# Side-chain changes in a minibinder against an Rrf2 family regulator

Target, an Rrf2 family transcriptional regulator from Bacteroidota: MFSKTCEYAIRAMIFIAQKSKQQCKTGIKEIAKEISAPEHFIAKILQDLCRNGLLQSSKGPTGGFYLDANSQKCTLLEIVKVIDGDKLFYGCALGLDSCSENKPCPLHHQFKIVRQDIYDMLKNAKVDELQEQLESRLAFLKQ

Starting binder, 92 residues: NNKKLFSEEQKKELLSQMRSIIKEFYEIFKKAVKNGEDVTFEDFLEDAFNVTMDELDELFKAYDDEEFAYEFYEQMDKTFKKLEKLYKKFLQ

Co-folded model of the target and the binder:
């Protein structure tokens, strides 16, 4: 469903959200290690997120990446739009170029419903809430 | 699936351009260090990365080749790692 790049972006944002709640800014090396991806692959993703206002950075010895209060409430939809654009939300389920409202493939109407559900899910999924849910599951599993 | 992929020739050219840009900036950086300028290896990394992206980002956006994009950044990391080792010897 998500591109590989978008999966890395979401995982990075969740990690940065966790660190930001601890009042810690994180650098490229730490983020890349946590996500298990090339440093400059992560650097490009974070640059795009910063340029679109979803992520903050500061320079200097105490610098790094962080999420301010508004960015903690960033939705997965916003991240997907920055990284992948609108690719997820249109096109034919069967890959037919001729598929349209006027000439629907057999799955057109069903896929339209599924896309709306995916859109709604992403629009309502917030980075801070996902981070908290994942942290709770990890703490539970350690018990 | 209408993915626009880089040809093997395009991939080779992009890697060559990336390495050329990085090498050019590395030589400039070494001269700056020899001249006593207050620059760090991290400053070089940032400058070389940003210029590479400024020149190539539009091309990567025009294509839908996620596997090559990942490989490109892996090769960039390897290039910087080699230069970091060379730079440590340069300081000796």
């Amino acid at each position: 469903m998500f591109s590989k790049t978008c999966e890395y972006a979401i995982r990075a944002m969740i990690f940065i959200a966790q660190k930001s709640k601890q009042q810690c800014k994180t650098g490229i090396k730490e983020i890349a290690k946590e996500i298990s991806a090339p440093e400059h692959f992560i650097a490009k993703i974070l640059q795009d997120l910063c340029r679109n206002g979803l992520l903050q950075s500061s320079k200097g010895p105490t610098g790094g990446f962080y999420l301010d209060a508004n960015s903690q409430k960033c939705t997965l939809l916003e991240i997907v739009k920055v990284i992948d654009g609108d690719k997820l939300f249109y096109g034919c389920a069967l890959g037919l170029d001729s598929c349209s409202e006027n000439k629907p493939c057999p799955l057109h109407h069903q896929f339209k419903i599924v896309r709306q559900d995916i859109y709604d899910m992403l629009k309502n999924a917030k980075v801070d809430e996902l981070q908290e849910q994942l942290e709770s599951r990890l703490a539970f599993l350690k018990q | 699936n209408n993915k626009k992929l880089f040809s093997e020739e395009q991939k080779k050219e992009l890697l060559s351009q990336m390495r050329s840009i990085i090498k050019e900036f590395y030589e400039i950086f070494k001269k700056a260090v020899k001249n006593g300028e207050d620059v760090t290896f991290e400053d070089f990394l940032e400058d070389a990365f940003n210029v590479t992206m400024d020149e190539l980002d539009e091309l990567f956006k025009a294509y839908d080749d996620e596997e090559f994009a990942y490989e490109f950044y892996e090769q960039m990391d390897k290039t910087f790692k080699k230069l970091e080792k060379l730079y440590k010897k340069f300081l000796q």

The site centred on target residues P38 to K44, where a loop runs into a helix, and extended to Q47, to K87 and to the N-terminal residues S3, K4, T5 and Y8. The binder faced it with helices 2 and 3 and the loop between them. All structures and binding outcomes here were computed, not measured. Each step was made on the best design so far.

## Around target H40 and K44

In step 1, the variant with E24→A and F80→N behaved as a severely compromised binder in the prediction. Binder F80, on helix 3, had rested against target H40, while E24, on helix 1, had no lasting contact. The variant could not be placed reliably on the target. Loss of the aromatic ring was the likelier cause, though the changes were not separated.

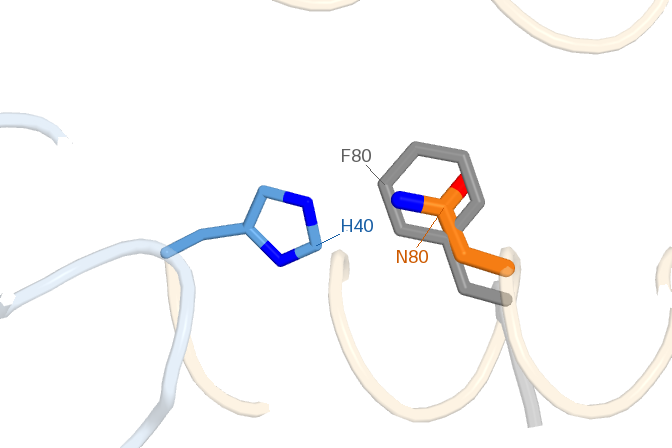
F80→N beside target H40, with the old side chain in gray, the new one in orange and the target in blue. In every panel, a dashed line is a polar contact in that particular model; some don't hold up in repeat predictions, and the text doesn't count them.

In step 2, the D57→N variant showed poorer predicted binding. Binder D57, on helix 2, had formed a salt bridge with target K44. Asparagine, similar in size but neutral, made a hydrogen bond instead, suggesting that the charge itself mattered. The starting design remained the best so far.

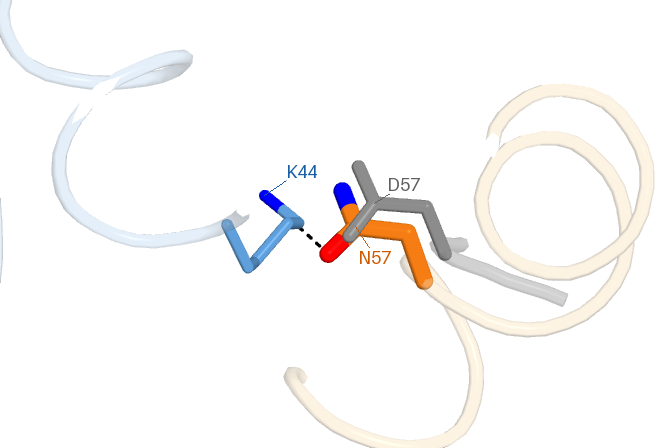
D57→N beside target K44.

## Target P38 and the N-terminal residues

In step 3, E74→A strengthened predicted binding and was carried forward. Both side chains lay against target P38 from binder helix 3, and binder E66 gained packing against target T5. A methyl group may suit the nonpolar proline ring better than a long, charged side chain that prefers water.

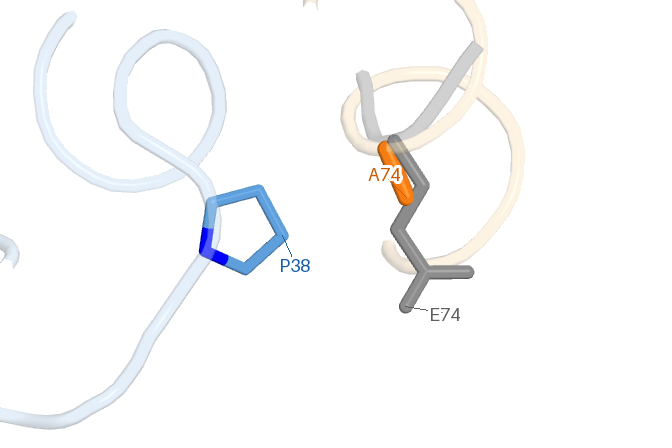
E74→A beside target P38.

In step 4, variant A74→W was modelled as a far weaker binder than the best design so far. Alanine had fitted against target P38, whereas tryptophan left no dependable binding arrangement. Since glutamate had also been accommodated, the rigid bulk of the indole was probably the problem. A74 stayed.

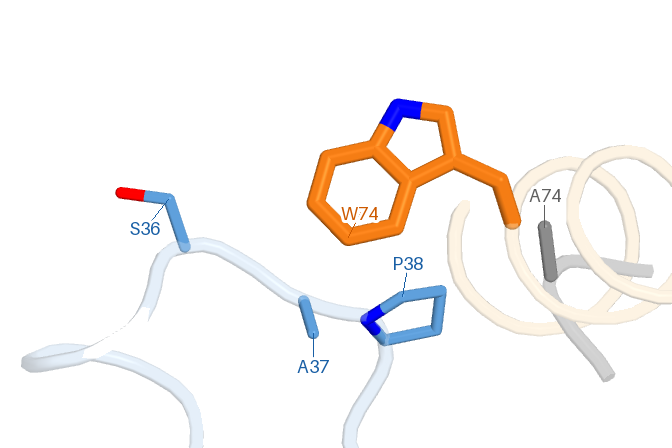
A74→W with target S36, A37 and P38.

In step 5, the variant with E66→R and Y70→K, both on helix 3, showed much poorer computed binding and was dropped. Binder E66 had nestled against target S3, K4 and T5, hydrogen bonding to T5 and to the backbone of K4 and T5. Binder Y70 had touched target Y8, P38 and F41. No convincing complex formed afterwards. Arginine cannot replace a carboxylate as a hydrogen-bond acceptor, and lysine lacks tyrosine's flat face, so either change could have been responsible.

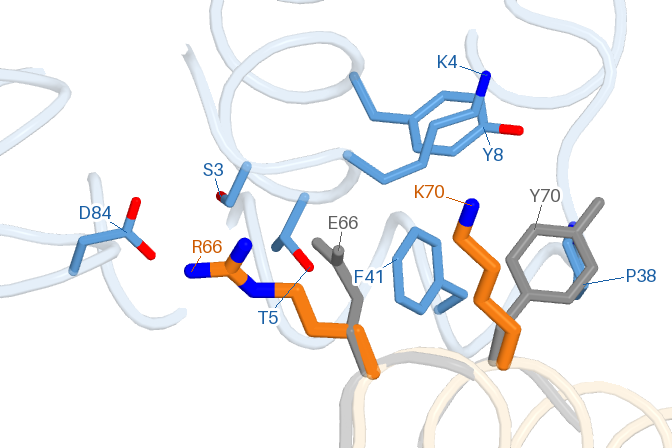
E66→R and Y70→K laid onto the earlier design's pose, with target residues including K4, T5, Y8, P38 and F41.

## The target helix from H40 to K44

In step 6, Y73→D greatly weakened predicted binding and was not kept. Binder Y73, on helix 3, had lain across target H40, F41 and K44, and with aspartate the binder's placement became uncertain. A short carboxylate presumably could not cover that ring-rich surface, even with a lysine nearby.

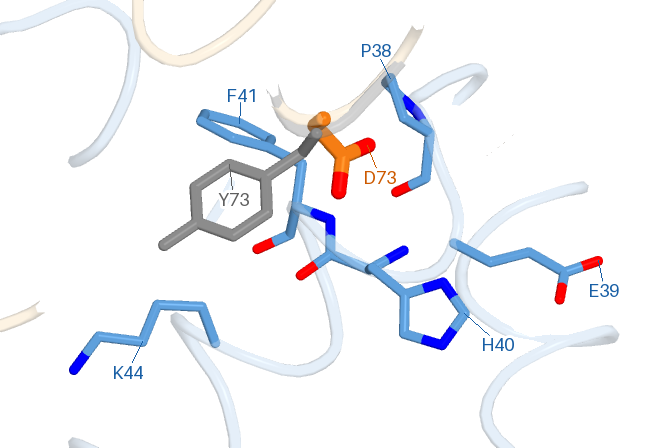
Y73→D laid onto the earlier design's pose, with target P38, E39, H40, F41 and K44.

In step 7, variant D57→V behaved as a badly compromised binder in the calculation, so D57 stayed. Valine could not replace the salt bridge to target K44, and no clear binding mode emerged. The order at this position, aspartate above asparagine above valine, was consistent with a lysine that favors a charged partner over a polar one, and either over a hydrocarbon.

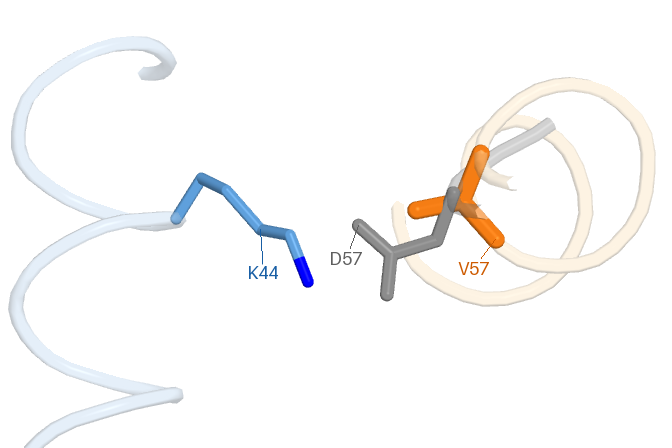
D57→V beside target K44.

## Binder positions outside the main contact face

In step 8, the E67→A variant showed essentially unchanged predicted binding and was not adopted. Binder position 67 adjoins E66 on helix 3, but neither glutamate nor alanine there engaged the target consistently, which probably explained the indifference.

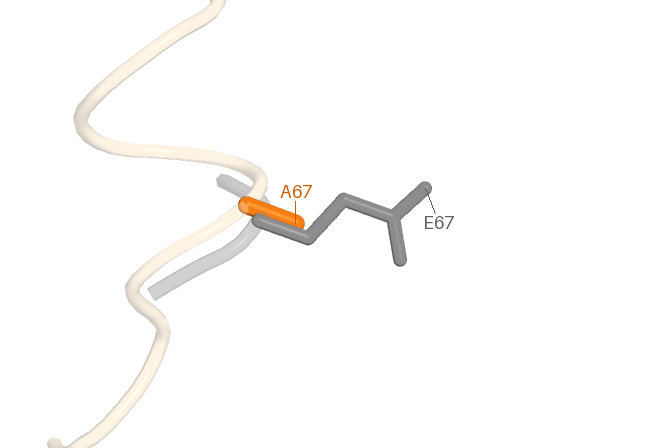
E67→A, with no target residue near enough to be drawn.

In step 9, F25→E and L45→V together strengthened modelled binding, and both were carried forward. Binder position 25, on helix 1, had no persistent target contact before or after. On helix 2, L45 had none either, and V45 only grazed target H40. These contacts did not explain the gain, and neither change could be credited alone.

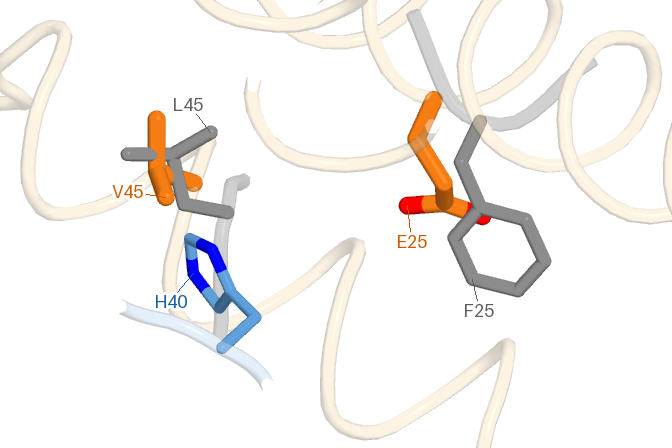
L45→V and F25→E, with target H40.

## Packing against target H40, F41 and K44

In step 10, variant Y73→V was predicted to be a much poorer binder and was set aside. Tyrosine's packing on target H40, F41 and K44 gave way to an ill-defined complex. As nonpolar valine fared badly just as aspartate had, the position seemed to need the reach and breadth of a ring.

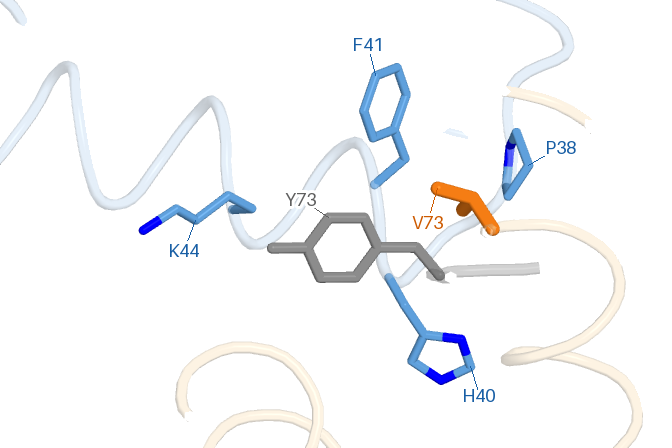
Y73→V with target P38, H40, F41 and K44.

In step 11, the variant with K23→L and F80→N showed far poorer predicted binding, and neither change was kept. Binder position 23, on helix 1, made no stable contact in either form. N80 merely brushed target H40, where phenylalanine had packed against it. F80→N was never tested alone, but large losses alongside two different companion changes pointed to the missing ring.

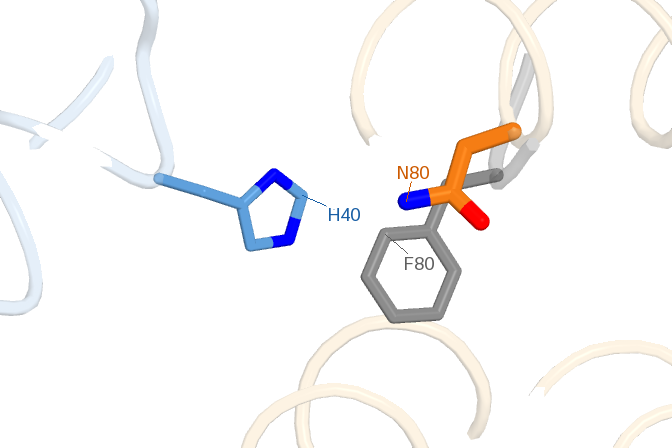
F80→N beside target H40.

In step 12, M53→V strengthened computed binding and joined the best design so far. Both residues leaned on target K44 from binder helix 2, so the contacts offered no clear reason. Possibly the compact valine met the lysine's hydrocarbon stem while giving up less freedom of motion than methionine.

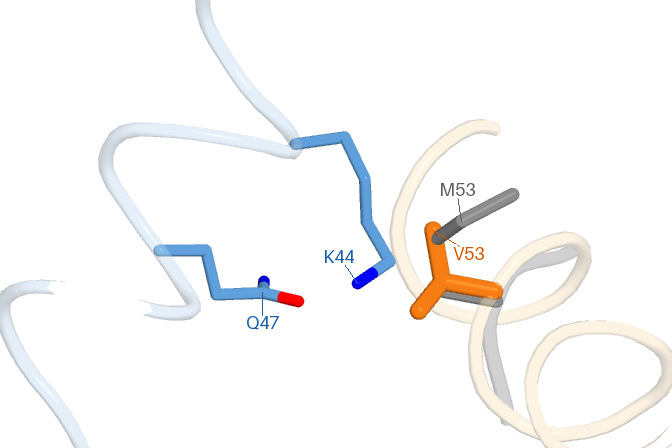
M53→V with target K44 and Q47.

In step 13, Y73→D, now in a binder carrying E25, V45 and V53, was modelled as severely compromised. Tyrosine had still spanned target H40, F41 and K44, and aspartate again left no trustworthy placement. The gains elsewhere apparently could not make up for the ring, and Y73 stayed.

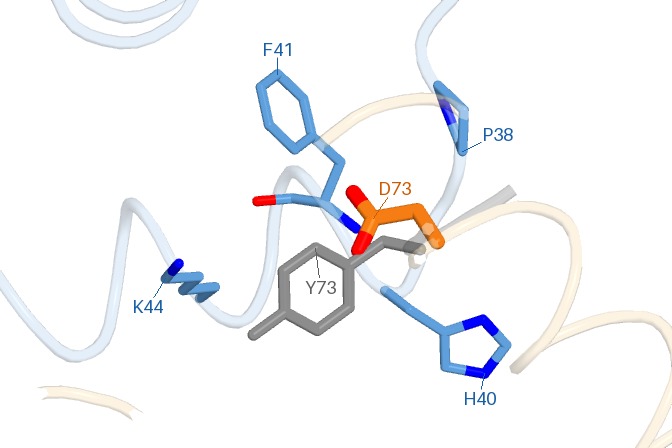
Y73→D with target P38, H40, F41 and K44.

## Target S3 to T5 and P38 to K44

In step 14, the E66→Q variant showed about the same predicted binding, and E66 was retained. Glutamate had packed against target S3 and K4 and hydrogen bonded to T5 and the backbone of K4 and T5. Glutamine instead made hydrogen bonds to target S3, T5 and D84. One polar network seemed to substitute for another, so charge looked less important here than at binder position 57.

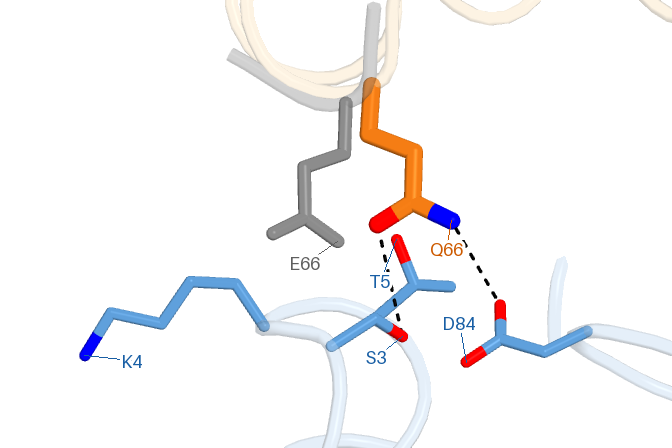
E66→Q with target S3, K4, T5 and D84.

In step 15, F49→R sharply weakened predicted binding and was discarded. Binder F49, on helix 2, had covered target H40, A43 and K44, while the arginine variant had no well-defined position on the target. The change probably both removed nonpolar packing and brought a positive charge too near target K44.

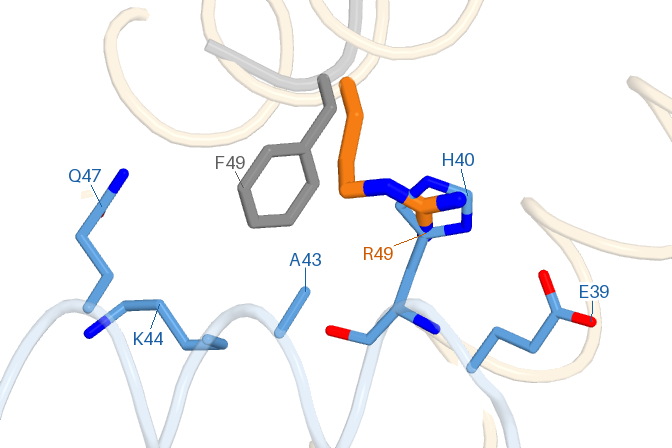
F49→R laid onto the earlier design's pose, with target E39, H40, A43, K44 and Q47.

In step 16, the variant with D54→M and D77→L behaved as a far weaker binder in the prediction and was not kept. Binder D54, on helix 2, had no regular target contact. Binder D77, on helix 3, had sat against target P38 and E39, hydrogen bonding to H40 and the backbone of E39 and H40. The variant gave no reliable complex. Backbone NH groups at the start of a helix suit a carboxylate, and leucine cannot bond to them, so D77→L was the likelier cause, though it was not isolated.

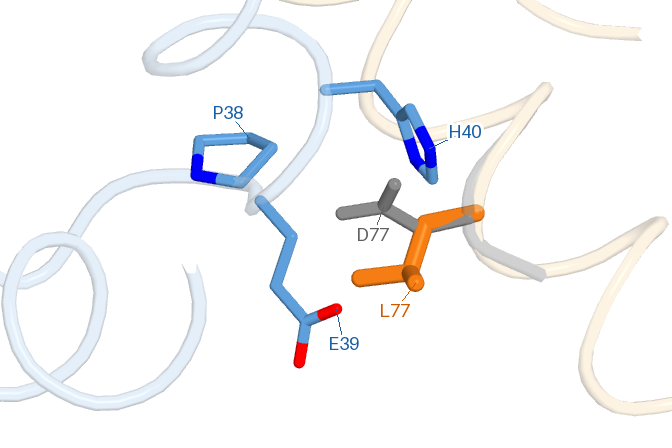
D77→L laid onto the earlier design's pose, with target P38, E39 and H40.

## The interface as a whole

The best design overall came from step 12. It carried F25→E, L45→V, M53→V and E74→A, and was predicted to bind far better than the start, with a confidently modelled interface.

Its sequence: NNKKLFSEEQKKELLSQMRSIIKEEYEIFKKAVKNGEDVTFEDFVEDAFNVTVDELDELFKAYDDEEFAYEFYAQMDKTFKKLEKLYKKFLQ

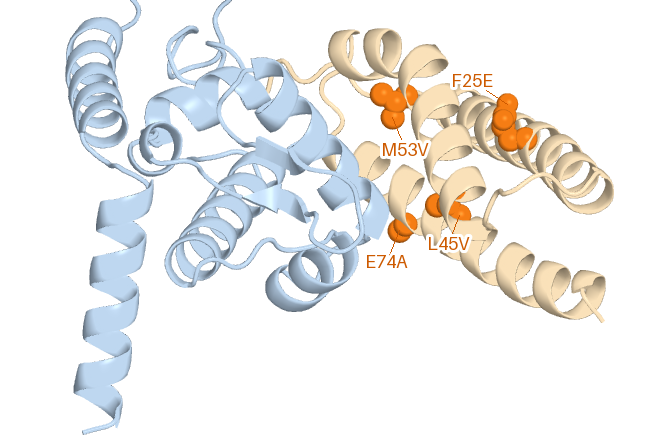
The whole final complex, with the target in pale blue, the binder in pale orange and the side chains that differ from the start as orange spheres.

The predictions favored a binder that surrounds target H40 and its neighbours with aromatic rings at positions 49, 73 and probably 80. They preferred small nonpolar residues alongside: alanine at 74 against target P38 and valine at 53 against target K44. Binder position 57 did best with a negative charge for target K44, while 66 accepted either glutamate or glutamine as a hydrogen-bonding partner. Keeping binder Y70 on the target's nonpolar patch and D77 at its backbone also looked favorable, on the evidence of paired changes only.

The changes to avoid, by these predictions, were replacing the binder's contact rings with short or charged side chains, removing the charge at 57, crowding 74 with a bulky ring and, probably, making 77 nonpolar.